Nanobody variants against a HicB-like antitoxin domain

A lone tryptophan sits on a helix of the target, a HicB-like antitoxin domain-containing protein from Aerococcus, with nonpolar side chains beside it and acidic ones nearby. The binder modelled against this surface is a 121-residue nanobody. All structures and binding outcomes here come from computation, and none has been measured.

Target sequence: MYLYYAIFTPSAGQFAIEFPDLEGAFSCGEDMDEALYMAKDLLEGWLIIAEEEGDPIPTPSLPDDLLVPEDALVLPIEVDLAQAKKKHFPSAE

Starting nanobody: QVQLQESGGGLVQPGGSLRLSCAASGFLFRKNYMYWVRQAPEKGLEWVSTISLKGKTTYYADSVKGRFTVSRDNAKNTLYLQMNSLKPEDAAQYYCAKRQRGPSGIIELYRGQGTQVTVSS

The two are predicted to dock like this:
Amino acid sequence: MYLYYAIFTPSAGQFAIEFPDLEGAFSCGEDMDEALYMAKDLLEGWLIIAEEEGDPIPTPSLPDDLLVPEDALVLPIEVDLAQAKKKHFPSAE
Amino acid sequence: QVQLQESGGGLVQPGGSLRLSCAASGFLFRKNYMYWVRQAPEKGLEWVSTISLKGKTTYYADSVKGRFTVSRDNAKNTLYLQMNSLKPEDAAQYYCAKRQRGPSGIIELYRGQGTQVTVSS
């Protein structure tokens, strides 16, 4: 199980999404339901690739240590990596 | 340095096909969502397609669904757009793009120089 905090920032009628601890981890969503889906998909893919490539997986920051814009939301996103691999790569089973 | 280099544009007849490529360097391509956007003369930038890190999940603007297919090859750091059944309204400069943190800390859309697609009867 992995848990990272994502920052959701309203922007131009959508949400910009970032994981501050994870390099390159940016996405967006049209509303909050889509943004939550996109954040989970992004985190799952990021962790799968990091494991496959042997990249370092950063220690998650605590939410109080993050620099969060005034109009943004900070939410925990959890991933079960074994389950995520099944979902993302069923043919590799 | 982040670089995105689009290619594969050209002149086609309505109903024709083109395959665009985008060579990426200077960042971890495999850890970035990638985007295709386009801009027609005197119009704003229009989102075309999004692809997830491993390419499992793809998204398309309604105007191109069923005609365009986005794909990526992470081993070659290359993004693709297969465009079929092209229409005059698809004529535009096509850019591959990624999101990144800009100098002020704001998340920005970074794009390459683009490749021109022209559709004429």

Numbering runs sequentially along each chain and follows no antibody scheme. Each trial makes one edit to the current lead, initially the starting nanobody, in one of its binding loops: CDR1, CDR2 or CDR3.

What does Lys31→Arg do in CDR1? The variant ranks far lower than the start. The lysine lies against the target's Trp46, Ile49 and Ala50 and forms a salt bridge with Asp55. Arginine keeps the charge but yields no reliable pose, so its broader tip may fit this spot poorly.

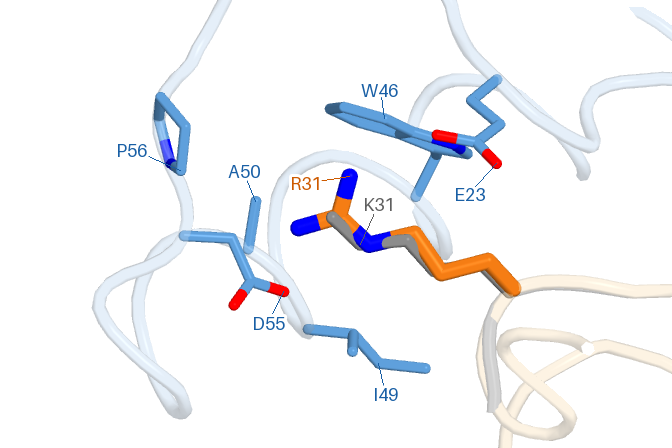
Lys31→Arg is overlaid on the earlier pose near target Trp46, Ile49, Ala50 and Asp55, with the old side chain gray, the new one orange and target residues blue. In every panel, a dashed line is a polar contact in that particular model; the text follows the consensus of the predictions, so the two can differ.

How does Arg101→Gly fare in CDR3? It is predicted to impair binding severely. Glycine has no side chain to replace the arginine's salt bridge with target Glu18, and the complex becomes uncertain. Both the lost charge pair and a floppier loop could contribute.

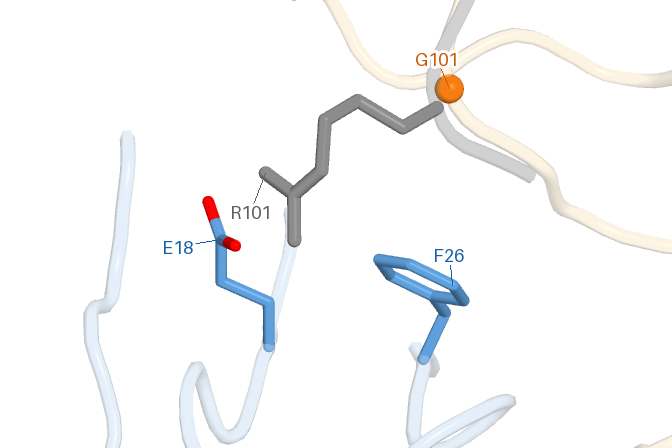
Arg101→Gly is overlaid on the earlier pose beside target Glu18 and Phe26.

What comes of Arg30→Lys in CDR1? It underperforms the start in silico. The arginine rests on target Ile49 and Glu53 and pairs with Asp55, while the lysine variant cannot be placed with confidence. Positive charge alone seems insufficient in this design.

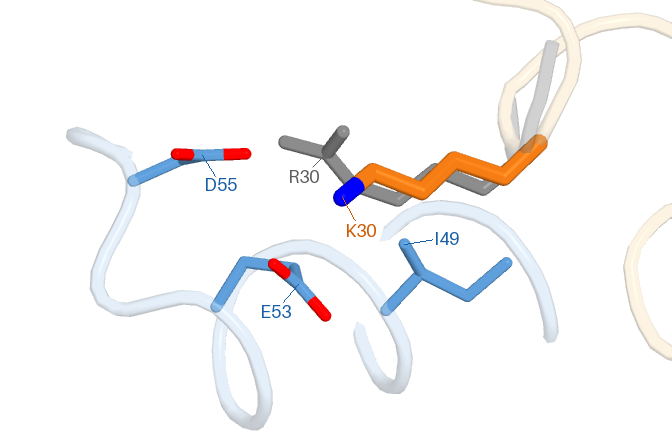
Arg30→Lys is shown with target Ile49, Glu53 and Asp55.

What about Ile107→Val in CDR3? The edit is predicted to diminish binding. Isoleucine leans on Glu18 and Phe26 in the target's strands. With valine, one carbon smaller, the binding mode is unclear, which suggests that the extra nonpolar bulk helps seat the loop.

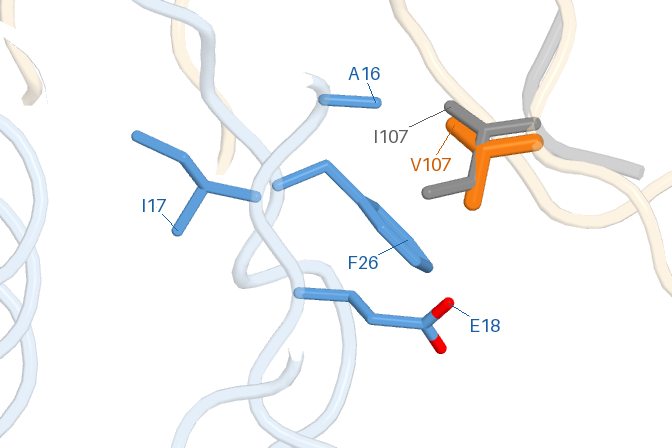
Ile107→Val appears beside target Ala16, Ile17, Glu18 and Phe26.

And Arg30→Ser, back in CDR1? This variant is far inferior by the score. No dependable pose emerges, but a short, neutral serine would presumably give up both the reach and the charge that let arginine pair with target Asp55.

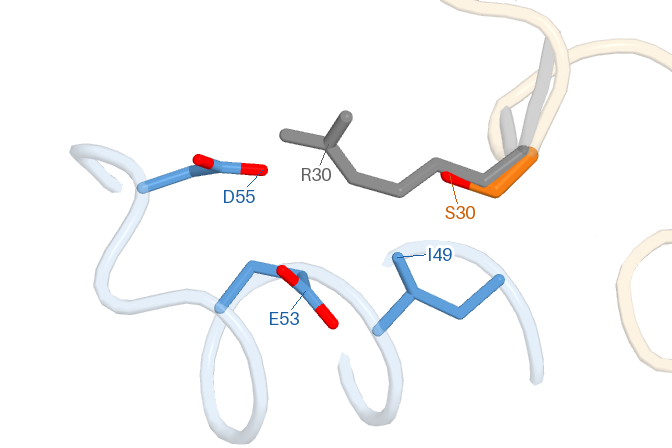
Arg30→Ser is overlaid on the earlier pose near target Ile49, Glu53 and Asp55.

What happens when Lys56→Asp reverses a charge in CDR2? The variant ranks higher and becomes the current lead. Lysine touches target His88 and hydrogen-bonds to the backbone of Lys87. Aspartate stays against His88 and bonds to that residue instead, so a short hydrogen-bond acceptor may be a better partner for the histidine.

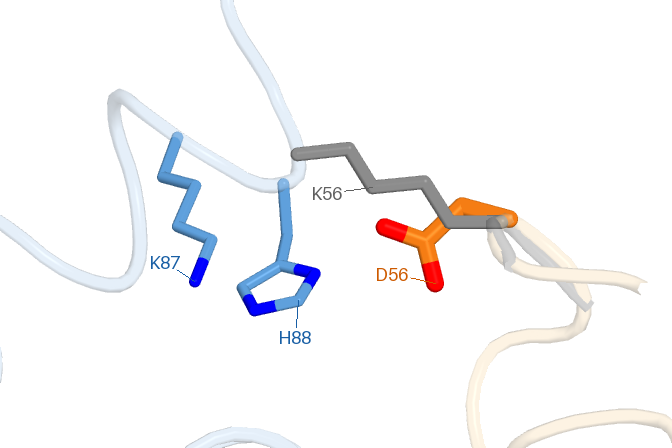
Lys56→Asp is drawn with target Lys87 and His88.

Where does Leu28→Thr in CDR1 rank? It outperforms the current lead in silico and is carried forward. Leucine merely rests against target Glu23, whereas threonine forms a hydrogen bond with it. A small side chain bearing a hydroxyl plausibly suits this acidic loop residue better than a hydrocarbon does.

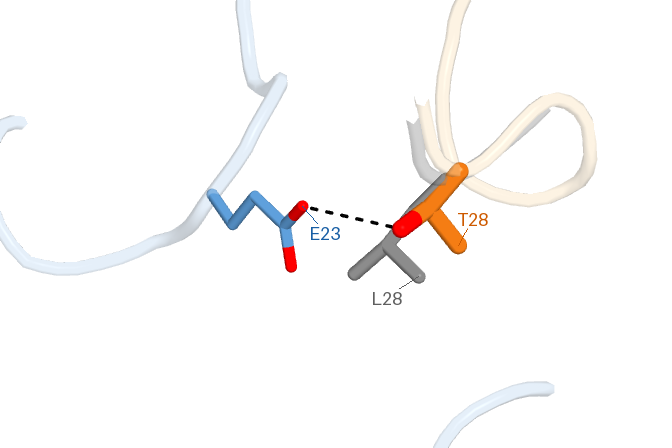
Leu28→Thr is seen next to target Glu23.

What is the effect of Ser52→Arg in CDR2? Predicted binding diminishes sharply. Serine only grazes target Asp41, and arginine reaches it to form a salt bridge. However, the binder's Tyr33 loses contact with target Met38, Leu53 parts from target Leu42, and Asp56 loses its hydrogen bond to target His88. Making room for arginine appears to cost more than the new charge pair returns.

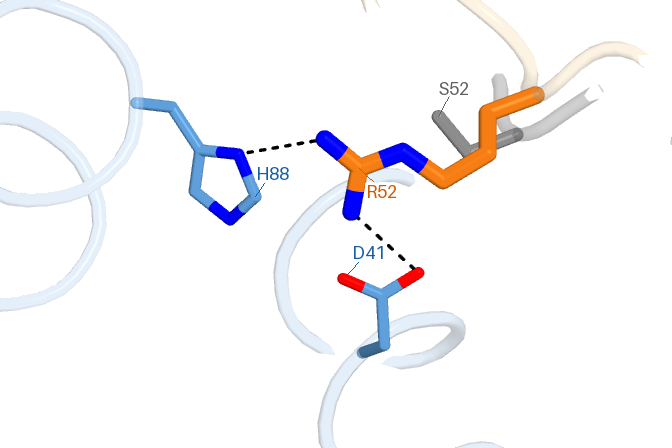
Ser52→Arg is shown with target Asp41 and His88.

How does Asp56→Arg in CDR2 compare? By the score, it is inferior to the current lead. Arginine still lies against target His88, but a hydrogen bond to that residue's backbone replaces the one aspartate makes. This resembles the earlier lysine, and suggests that long, positive side chains are a poorer match here.

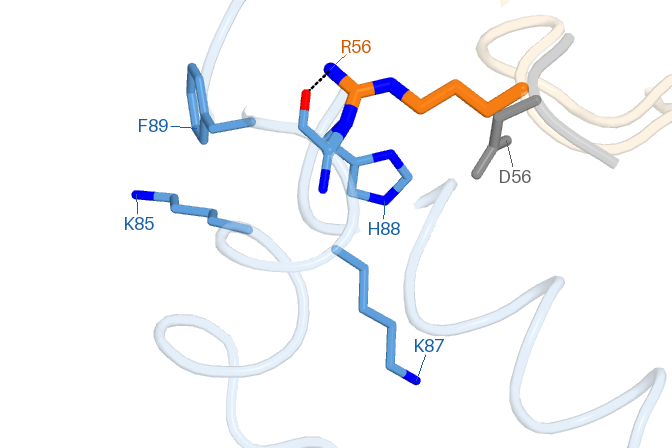
Asp56→Arg appears among target Lys85, Lys87, His88 and Phe89.

What follows from Lys54→Asp in CDR2? The design ranks far lower. In the current lead, lysine runs along target Ile48, Ile49 and Phe89 and forms a salt bridge with Glu52. The aspartate variant has no trustworthy placement. A short acid would probably cover those nonpolar residues poorly, and could repel Glu52.

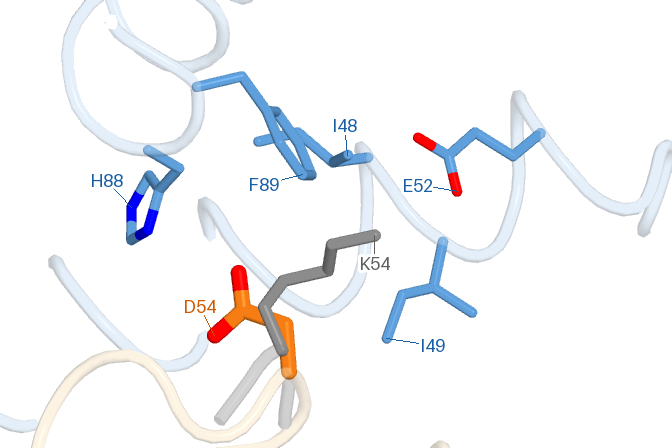
Lys54→Asp is drawn near target Ile48, Ile49, Glu52 and Phe89.

How does the design respond to Tyr35→Arg in CDR1? It underperforms badly in silico. Tyrosine brushes target Phe26, Ser27 and Cys28, and arginine brushes only the last two. The binder's Arg99 loses contact with target Ser27, while its Tyr59 gains one with target Tyr37. These small shifts do not explain so large a drop.

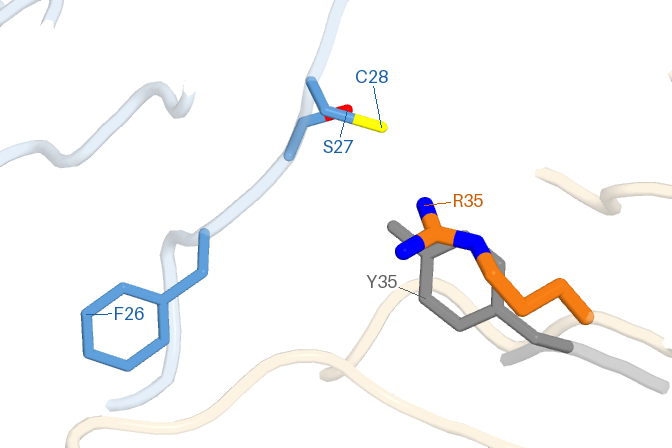
Tyr35→Arg is shown beside target Phe26, Ser27 and Cys28.

What does Lys31→Ala bring to CDR1? It is predicted to impair binding greatly. Lysine's contacts with target Trp46, Ile49 and Ala50 vanish along with the salt bridge to Asp55, and alanine only skims Glu23, Gly24 and Ala25. The binder's Tyr33 gains a hydrogen bond to the backbone of target Leu42, and its Tyr59 meets target Tyr37, apparently without compensating. Since arginine also fares poorly, the site seems to need lysine's slender chain as well as its charge.

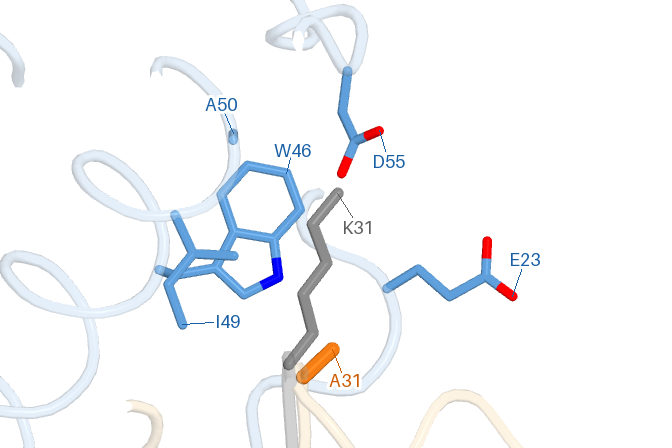
Lys31→Ala appears with target Glu23, Trp46, Ile49, Ala50 and Asp55.

And Ile107→Arg in CDR3? The score puts it far below the current lead. Isoleucine's packing against target Glu18 and Phe26 gives way to an uncertain complex, even though arginine could in principle pair with the glutamate. Taken with valine, this points to a preference for a nonpolar side chain of about isoleucine's size.

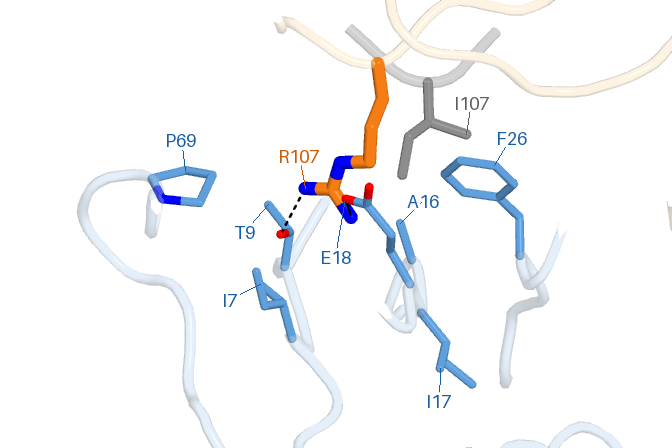
Ile107→Arg is seen among target residues including Ile17, Glu18 and Phe26.

What results from Lys54→Leu in CDR2? The edit is predicted to boost binding greatly, and it joins the current lead. Leucine gives up the salt bridge to target Glu52 and the contact with Phe89, keeps Ile48 and Ile49, and adds Gly45 and His88. Elsewhere, the binder's Lys31 stops pressing against target Asp55, though their salt bridge persists. This largely nonpolar helix face probably rewards a hydrophobic side chain more than either charge.

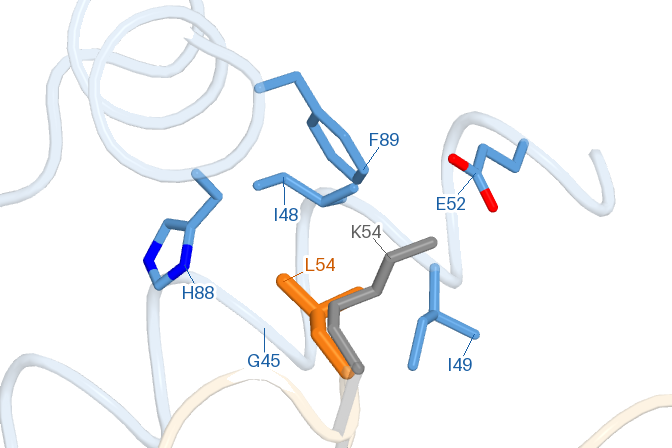
Lys54→Leu is drawn with target Gly45, Ile48, Ile49, Glu52, His88 and Phe89.

How does Asn32→His fare in CDR1? It ranks about level, so the current lead stays. Histidine settles against target Gly24, which asparagine hardly reaches. Meanwhile the binder's Lys31 regains its packing with target Asp55 but slips off Ile49 and Ala50, so the gains and losses may cancel.

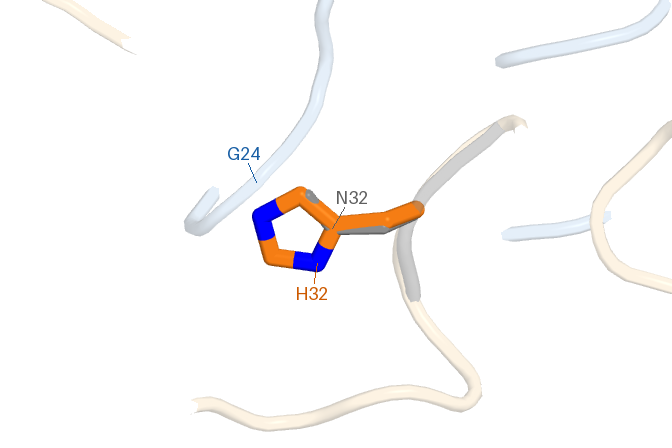
Asn32→His is shown next to target Gly24.

What does Arg30→Ser do when made on the current lead? Predicted binding is essentially unchanged, and arginine is retained. Serine still touches target Ile49 but loses Glu53 and the salt bridge to Asp55. The same edit is very costly in the starting nanobody, so the three edits adopted since may together make the interface less reliant on this CDR1 arginine.

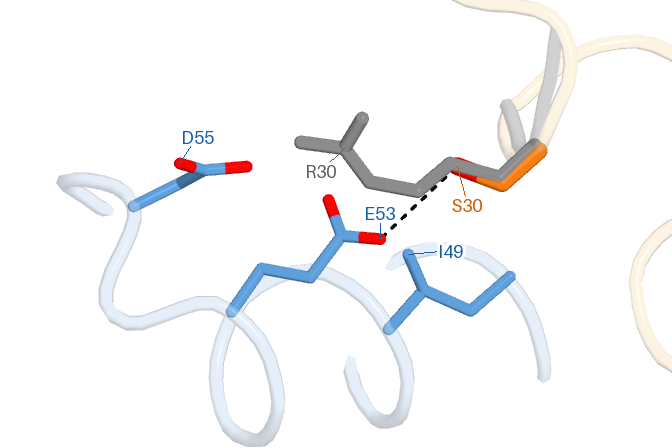
Arg30→Ser appears beside target Ile49, Glu53 and Asp55.

Where does Asp56→Glu in CDR2 stand? It ranks lower than the current lead. Both acids hydrogen-bond to target His88. Glutamate also rests against it and avoids aspartate's close approach to the like-charged target Asp41, so the contacts do not account for the result. Length may matter, since glutamate, lysine and arginine all trail the shorter aspartate.

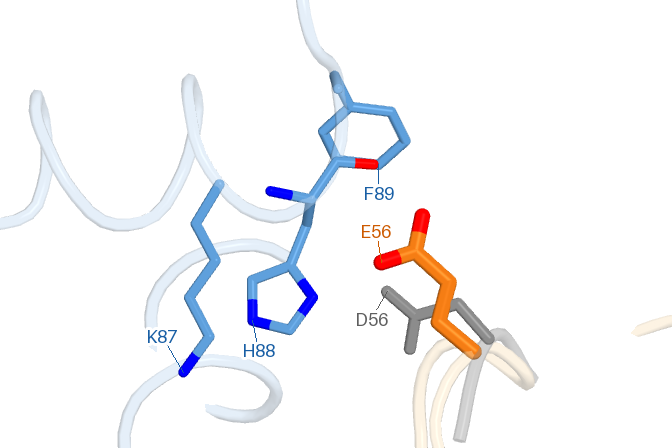
Asp56→Glu is drawn near target Lys87, His88 and Phe89.

Which design ranks highest overall? It carries Leu28→Thr, Lys54→Leu and Lys56→Asp, ranks far above the start, and has a confidently predicted interface.

Final nanobody: QVQLQESGGGLVQPGGSLRLSCAASGFTFRKNYMYWVRQAPEKGLEWVSTISLLGDTTYYADSVKGRFTVSRDNAKNTLYLQMNSLKPEDAAQYYCAKRQRGPSGIIELYRGQGTQVTVSS

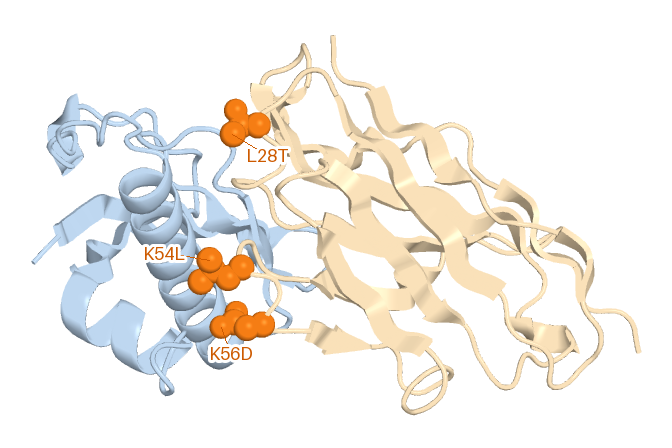
The whole final complex shows the target in pale blue and the binder in pale orange, with the binder's Thr28, Leu54 and Asp56 as orange spheres.

What does this target want from a binder? The predictions favor nonpolar cover for its helix from Met38 to Ile49, supplied by the binder's Tyr33, Leu53, Leu54 and Tyr59, with Lys31 lying across target Trp46 to reach Asp55. On the strands, they favor Arg101 paired with target Glu18 and Ile107 against target Phe26, which the binder's Arg99 also touches. Short polar side chains suit positions 28 and 56, with threonine bonding to target Glu23 and aspartate to target His88. Arginine is the safest choice tried at position 30, though it matters less in the final design.

What is best avoided? The predictions argue against replacing the binder's Lys31, stripping the side chain from Arg101 or shrinking Ile107. They also disfavor a charge at position 54, a long side chain at 56, and arginine at 35, 52 or 107, even where it offers a new salt bridge.